A binder for this site must pair with a cluster of acidic and basic side chains on exposed strands while also covering the proline and tryptophan rings of nearby loops. The target is a chagasin domain-containing protein (proteinase inhibitor family I42) from Streptomyces, and the binder is a nanobody. All structures and binding changes described here are computational predictions, not experimental observations.

Target sequence: MGGSVGEVRVSARDSLVRVRAGDDVVVELPENPSTGYRWEITGIEGLDVTGDDHTPAPPGPAGAELVGAGGTRVLRLRAEKAGEGRLELAYRRPWEAEGENEGEYALRVTVV

Starting nanobody: EVKLVESGGGLVQPGGSLRLSCAASGSLSEFSFVGWYRQTPGKQRDLVADISSRGNTVYGDSVKGRFTISRDNTKNTVYLQMNSLKPEDTAVYYCYGNGRVGSNYWGQGTQVTVSS

Predicted starting complex, target first:
Amino acid sequence: MGGSVGEVRVSARDSLVRVRAGDDVVVELPENPSTGYRWEITGIEGLDVTGDDHTPAPPGPAGAELVGAGGTRVLRLRAEKAGEGRLELAYRRPWEAEGENEGEYALRVTVV
Amino acid sequence: EVKLVESGGGLVQPGGSLRLSCAASGSLSEFSFVGWYRQTPGKQRDLVADISSRGNTVYGDSVKGRFTISRDNTKNTVYLQMNSLKPEDTAVYYCYGNGRVGSNYWGQGTQVTVSS
């Protein structure tokens, strides 16, 4: 069984990615949870979530935390089998009714 | 079904401290983030703090430096240490877990009252 496991990084600008079976897909999206908003998974097929975290914005000069700075949601997905995968996210407050999204993200993953 | 149960709320003097606990009936690893929101009457809920499975924390601006969130995976419990309490911290505090695929879990809430 040849080939090393790869890691493909995508951001809000990416709607389609092609990977090999066994690769990781790393989705990085801006997120500011101090506002109450979070990316929530609303759909997922053909991909397994292997990690999910929030990385704060880097500190400013002299290590000071920047006021009002957001961060990055980092979602790690494993593409185990060849085929088509998808991921859908909504940016919303967790206590609000579904359908009142501030943002949406959709990714199609072709797994070879 | 995972349940979240808060404890530790109550009445405290300004400048005092309280420690809230949130016990999960299942594994905390089921959540991407677990933590606390609070709500005052007539207002929307605000993030107080949450913590990821990797230990990364986020705090609301009004509580930074005064509150500390932590987790104990062996007890499936999340703690909120609240120091230097102020009257504006008076609220119902809700334990919250961000589950996968549109699932959010909320506790029943525990009242914290800071009375001068």
């Amino acid at each position: 069984m040849g080939g090393s496991v790869g890691e493909v990084r995508v951001s809000a600008r990416d709607s389609l990615v092609r990977v090999r079976a066994g690769d990781d897909v790393v989705v990085e999206l801006p997120e500011n949870p101090s506002t109450g908003y979070r990316w929530e998974i609303t759909g997922i097929e053909g991909l397994d979530v292997t990690g999910d975290d929030h990385t704060p914005a880097p500190p400013g000069p002299a290590g000071a935390e920047l006021v009002g700075a957001g961060g990055t949601r980092v979602l790690r997905l494993r593409a185990e089998k060849a085929g088509e995968g998808r991921l859908e996210l909504a940016y919303r407050r967790p206590w609000e009714a579904e359908g009142e999204n501030e943002g949406e993200y959709a990714l199609r993953v072709t797994v070879v | 079904e995972v349940k979240l149960v808060e404890s530790g709320g109550g009445l405290v003097q300004p400048g005092g401290s309280l420690r809230l606990s949130c016990a999960a009936s299942g594994s905390l690893s089921e959540f991407s983030f677990v933590g606390w929101y609070r709500q005052t009457p007539g207002k929307q809920r605000d993030l107080v703090a949450d913590i990821s499975s990797r230990g990364n924390t986020v705090y609301g601006d009004s509580v930074k430096g005064r509150f500390t969130i932590s987790r104990d995976n062996t007890k499936n419990t999340v703690y909120l240490q609240m120091n230097s309490l102020k009257p504006e911290d008076t609220a119902v505090y809700y334990c919250y877990g961000n589950g996968r695929v549109g699932s959010n879990y909320w506790g029943q809430g525990t009242q914290v009252t800071v009375s001068s």

Numbering runs sequentially along each chain rather than by an antibody scheme. Each trial changes the nanobody and is compared with the running best, initially the starting design.

## Trial 1: position 58

V to F at position 58 in CDR2 is strongly disfavored by the calculation. The valine rests against target P33, whereas the variant has no reliable binding pose. The ring may be too large for this spot.

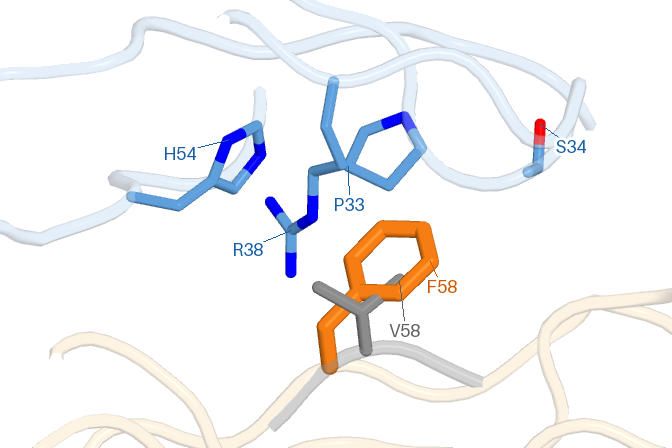
V to F at position 58 near target P33, S34, R38 and H54, with the old side chain gray, the new one orange and target residues blue. The close-ups each come from a single predicted structure, whose polar contacts are dashed; some don't hold up in repeat predictions, and the text doesn't count them.

## Trial 2: position 53

S to E at position 53 in CDR2 is predicted to strengthen binding and enters the running best. Neither side chain touches the target consistently, so contacts do not explain the gain.

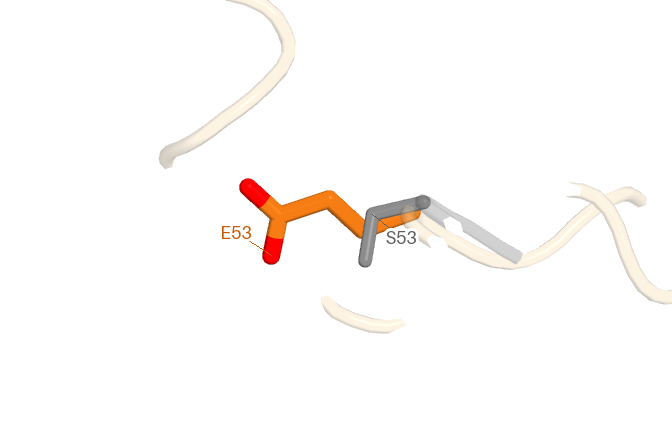
S to E at position 53, with no target residue close enough to draw.

## Trial 3: position 32

The calculation disfavors S to F at position 32 in CDR1. The ring lies along target V49 through D52 but gives up the serine's hydrogen bond to D52. Binder F33 gains target D52 and loses R38, and the backbone hydrogen bond between binder G102 and target I41 disappears. These losses may outweigh the added packing.

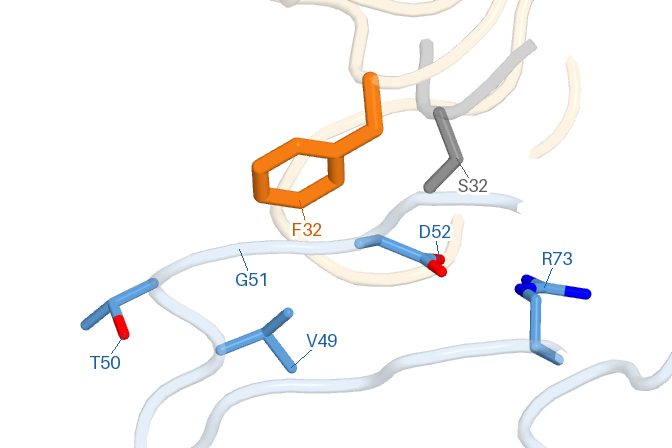
S to F at position 32 beside target V49, T50, G51 and D52.

## Trial 4: positions 33 and 101

Together, F to Y at position 33 in CDR1 and V to G at position 101 in CDR3 are predicted to weaken binding greatly. In the running best, F33 sits against target R38, D53, H54 and R73, and V101 against target I44. The variant cannot be placed with confidence, and either the added hydroxyl or the missing valine side chain could be responsible.

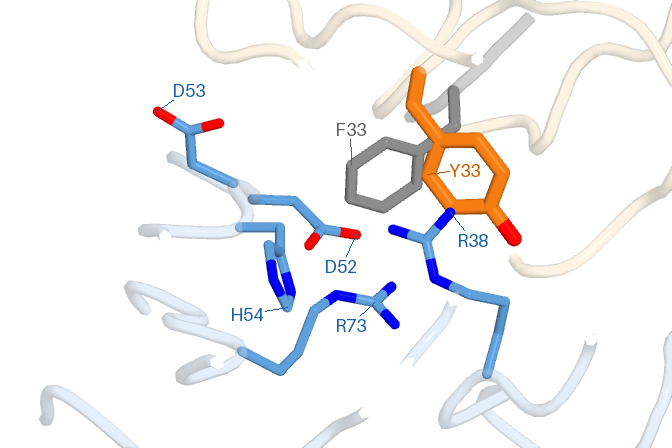
F to Y at position 33 among target R38, D52, D53, H54 and R73.

## Trial 5: position 56

N to Y at position 56 in CDR2 is strongly disfavored by the calculation. The asparagine touches and hydrogen-bonds to target D53; with tyrosine, the binding pose becomes uncertain. A short amide probably reaches this carboxylate in a way that a bulky phenol cannot.

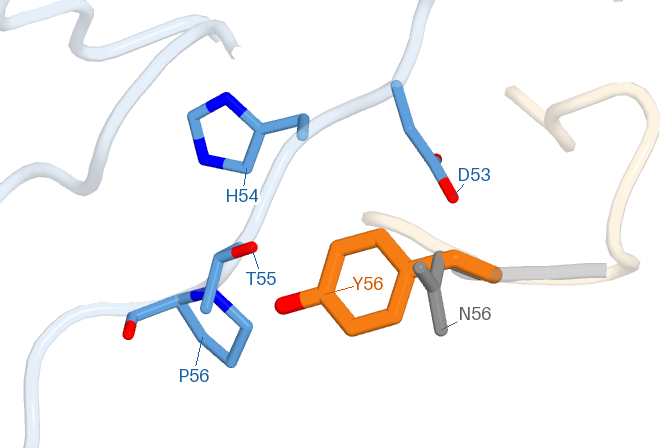
N to Y at position 56 near target D53, H54, T55 and P56.

## Trial 6: positions 33 and 102

Combining F to L at position 33 with G to R at position 102 in CDR3 is predicted to weaken binding sharply. No dependable pose replaces the one in which F33 meets four target residues and G102 bonds to the backbone of target I41. Losing the ring or the glycine's flexibility could each matter.

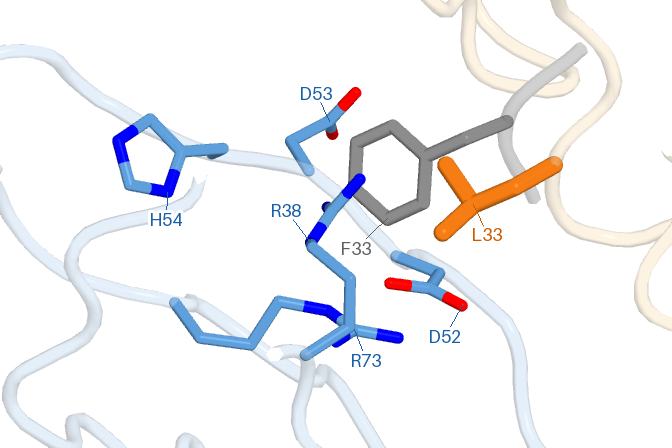
F to L at position 33 among target R38, D52, D53, H54 and R73.

## Trial 7: positions 54 and 98

R to N at position 54 in CDR2, with N to K at position 98 in CDR3, is favored by the calculation, and both are carried forward. N54 hydrogen-bonds to target D53, against which the arginine only rests. Where N98 grazes target E40 and R73, K98 forms a salt bridge with E40 and lies against target R38. The new polar pairs plausibly outweigh the loss of the V101 contact with target I44 and the G102 bond to target I41, though neither change can be credited alone.

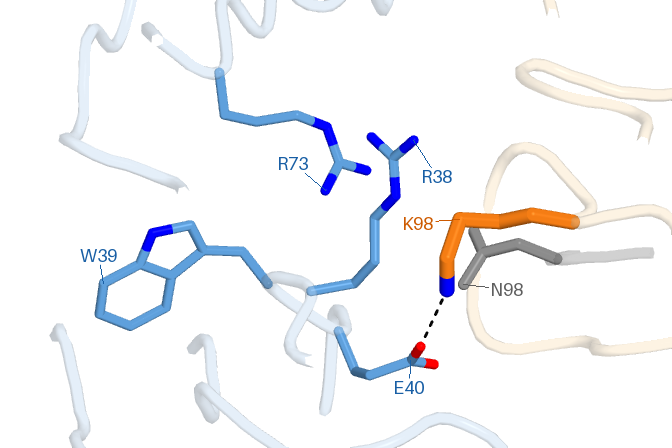
N to K at position 98 near target R38, W39, E40 and R73.

## Trial 8: positions 50 and 98

The calculation strongly disfavors D to Y at position 50 in CDR2 paired with K to V at position 98. The pair removes the charges behind two salt bridges, binder D50 to target R38 and binder K98 to target E40, and yields no trustworthy pose. Lost charge pairing is a likely cause, but the two effects cannot be separated.

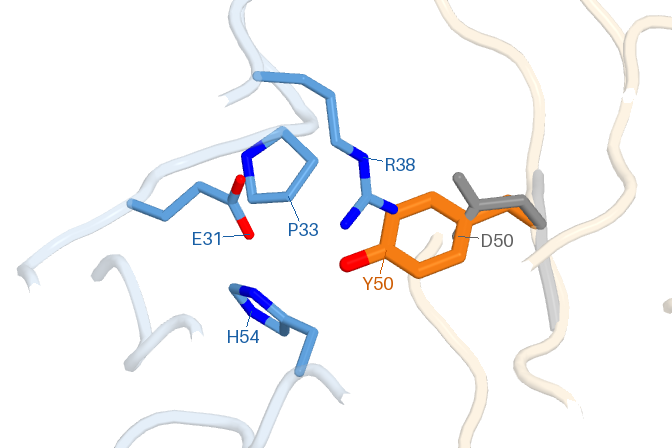
D to Y at position 50, laid onto the earlier design's pose, near target E31, P33, R38 and H54.

## Trial 9: position 98

K to R at position 98 is predicted to weaken binding. Arginine keeps the salt bridge to target E40, but leans on E40 instead of R38 and comes close to the like charge of target R73. Its broader charged group may fit less well here than lysine's compact amine.

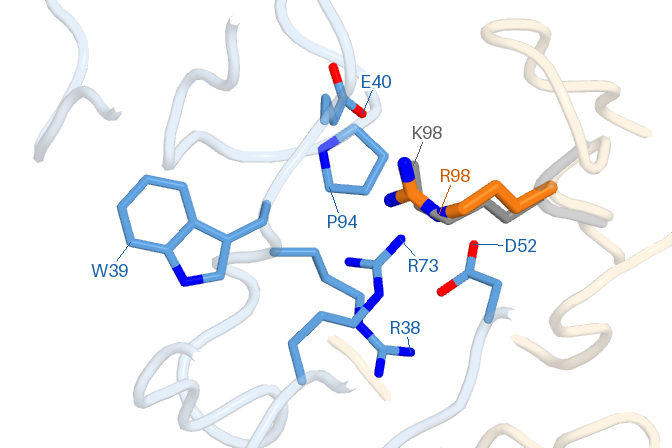
K to R at position 98 near target R38, E40, D52 and R73.

## Trial 10: position 99

G to D at position 99 in CDR3 is favored by the calculation and joins the running best. Neither residue holds a lasting target contact, and binder S32 loses its hydrogen bond to target D52. The contacts leave the gain unexplained.

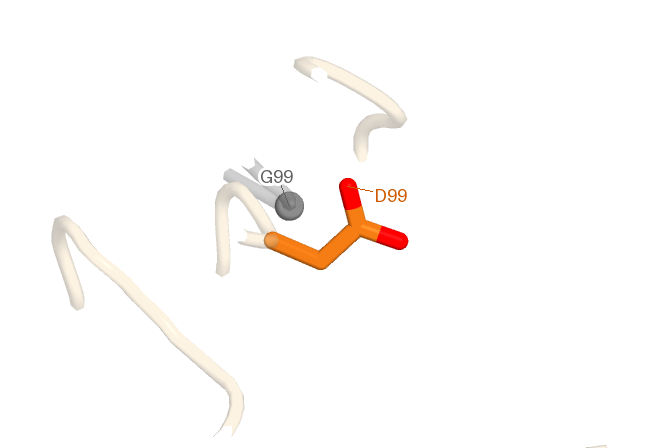
G to D at position 99, with no target residue near enough to show.

## Trial 11: position 104

N to R at position 104 in CDR3 is predicted to weaken binding greatly. The asparagine hydrogen-bonds to target E40 and the backbone of target P94. Arginine keeps the P94 bond and forms a salt bridge with E40, while binder K98 gains a bond to the backbone of target W39. However, the arginine presses on E40 and P94 and approaches positively charged target R92, suggesting a poor fit in size or charge.

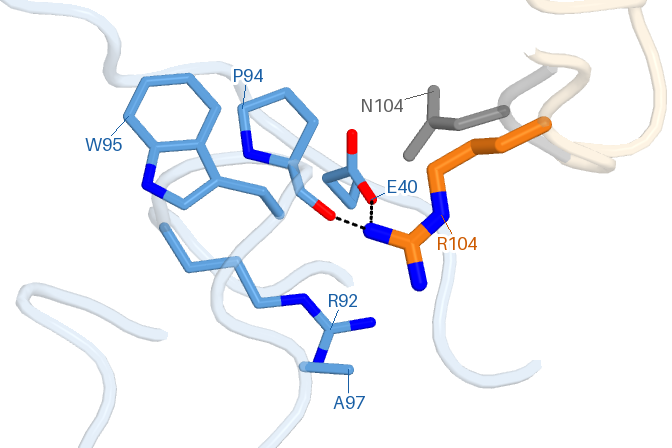
N to R at position 104 near target E40, R92, P94 and W95.

## Trial 12: position 50

The calculation disfavors D to S at position 50. The salt bridge to target R38 becomes a hydrogen bond from a neutral hydroxyl, which suggests that the negative charge itself contributes.

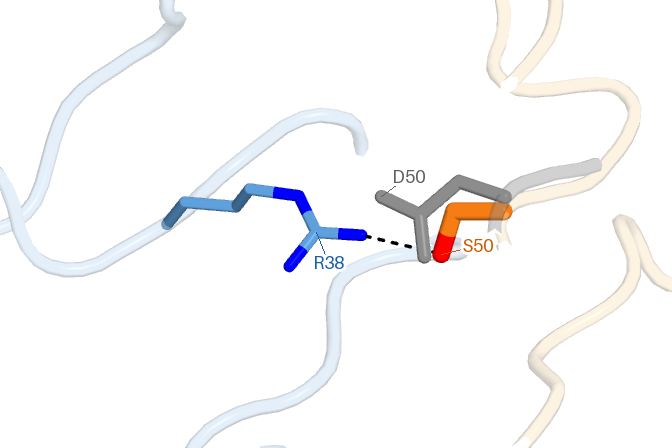
D to S at position 50 beside target R38.

## Trial 13: position 102

G to Y at position 102 is strongly disfavored by the calculation. Glycine only brushes target E40, whereas tyrosine settles against target I41. That added contact does not explain the loss; the loop may need a backbone shape that glycine adopts most easily.

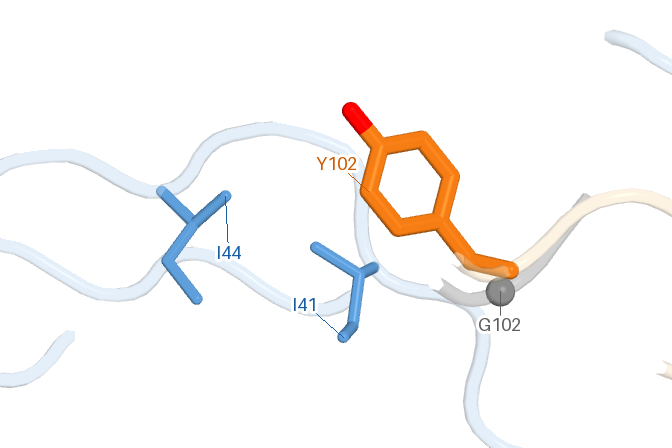
G to Y at position 102 near target I41 and I44.

## Trial 14: position 59

Y to R at position 59 in CDR2 is predicted to weaken binding. The tyrosine scarcely reaches target S34, while arginine forms a salt bridge with target E65, and binder D61 and K64 gain contacts with target V67 and E65, respectively. These gains do not account for the result, though the tyrosine may support the nanobody's own fold.

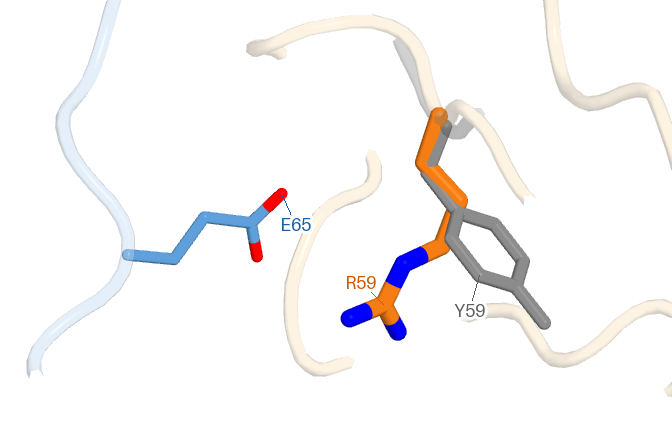
Y to R at position 59 beside target E65.

## Trial 15: position 32

S to F at position 32, made on the current running best, is favored by the calculation and kept. The serine only touches target D52, whereas the ring covers target V49 through D52; binder F33 again loses target R38. Unlike in trial 3, the S32 and G102 hydrogen bonds are already absent, so the same packing plausibly comes at a lower cost.

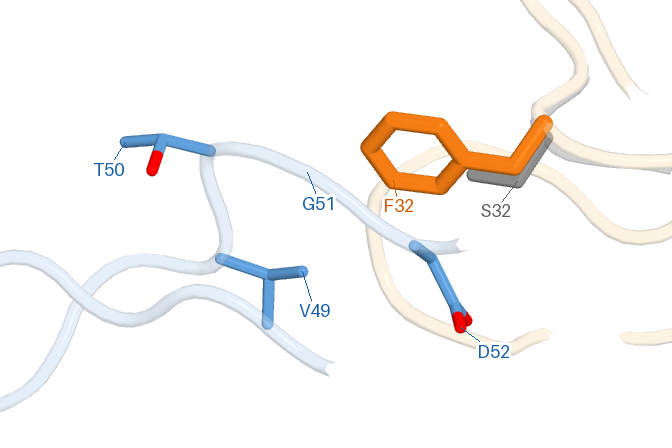
S to F at position 32 along target V49, T50, G51 and D52.

## Trial 16: position 104

With F32 in place, N to R at position 104 is predicted to weaken binding sharply. A salt bridge to target E40 and a contact with target P94 replace the asparagine's two hydrogen bonds. Binder Y37 and Q44 gain contacts with target P94 and R93, respectively, but binder K64 loses its salt bridge to target E65. Target R92 is not implicated this time, so excess bulk better fits both arginine trials.

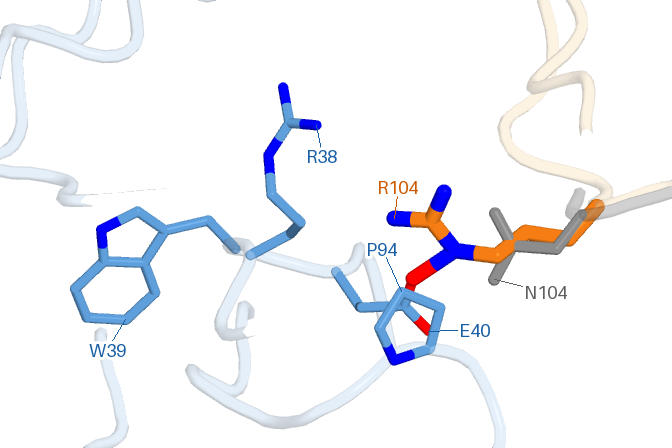
N to R at position 104 near target R38, W39, E40 and P94.

## The final design and its interface

The overall best, from trial 15, carries F32, E53, N54, K98 and D99. It has a confidently modelled interface and is predicted to bind far more strongly than the starting nanobody.

Final nanobody: EVKLVESGGGLVQPGGSLRLSCAASGSLSEFFFVGWYRQTPGKQRDLVADISENGNTVYGDSVKGRFTISRDNTKNTVYLQMNSLKPEDTAVYYCYGKDRVGSNYWGQGTQVTVSS

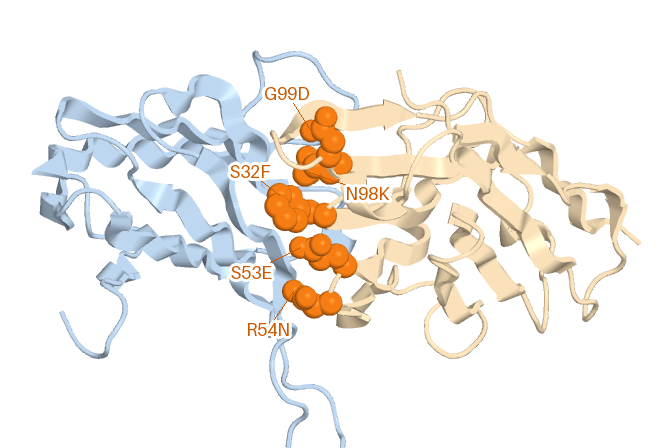
The final complex, with the target pale blue, the binder pale orange and side chains that differ from the start as orange spheres.

The predictions favor compact, matched polar groups on the target's strands: binder D50 for target R38, K98 and N104 for target E40, and S52, N54 and N56 around target D53. Lysine is preferred to arginine at 98, although it too lies near target R73 in the final model. Binder E53 and D99 are favored without steady contacts.

Nonpolar groups complete the modelled interface. Binder F33 rests on target D52 through H54 and R73, and F32 covers target V49 through D52, though it is favored only where it displaces no hydrogen bonds. Binder L47 and V58 meet target P33, while the unvaried framework residues Y37, Q44, R45 and W106 surround target W95.

The predictions argue against large side chains at binder positions 56, 58, 102 and 104, against removing the charge at 50, and against arginine at 59. An added salt bridge or contact is not enough by itself to improve predicted binding.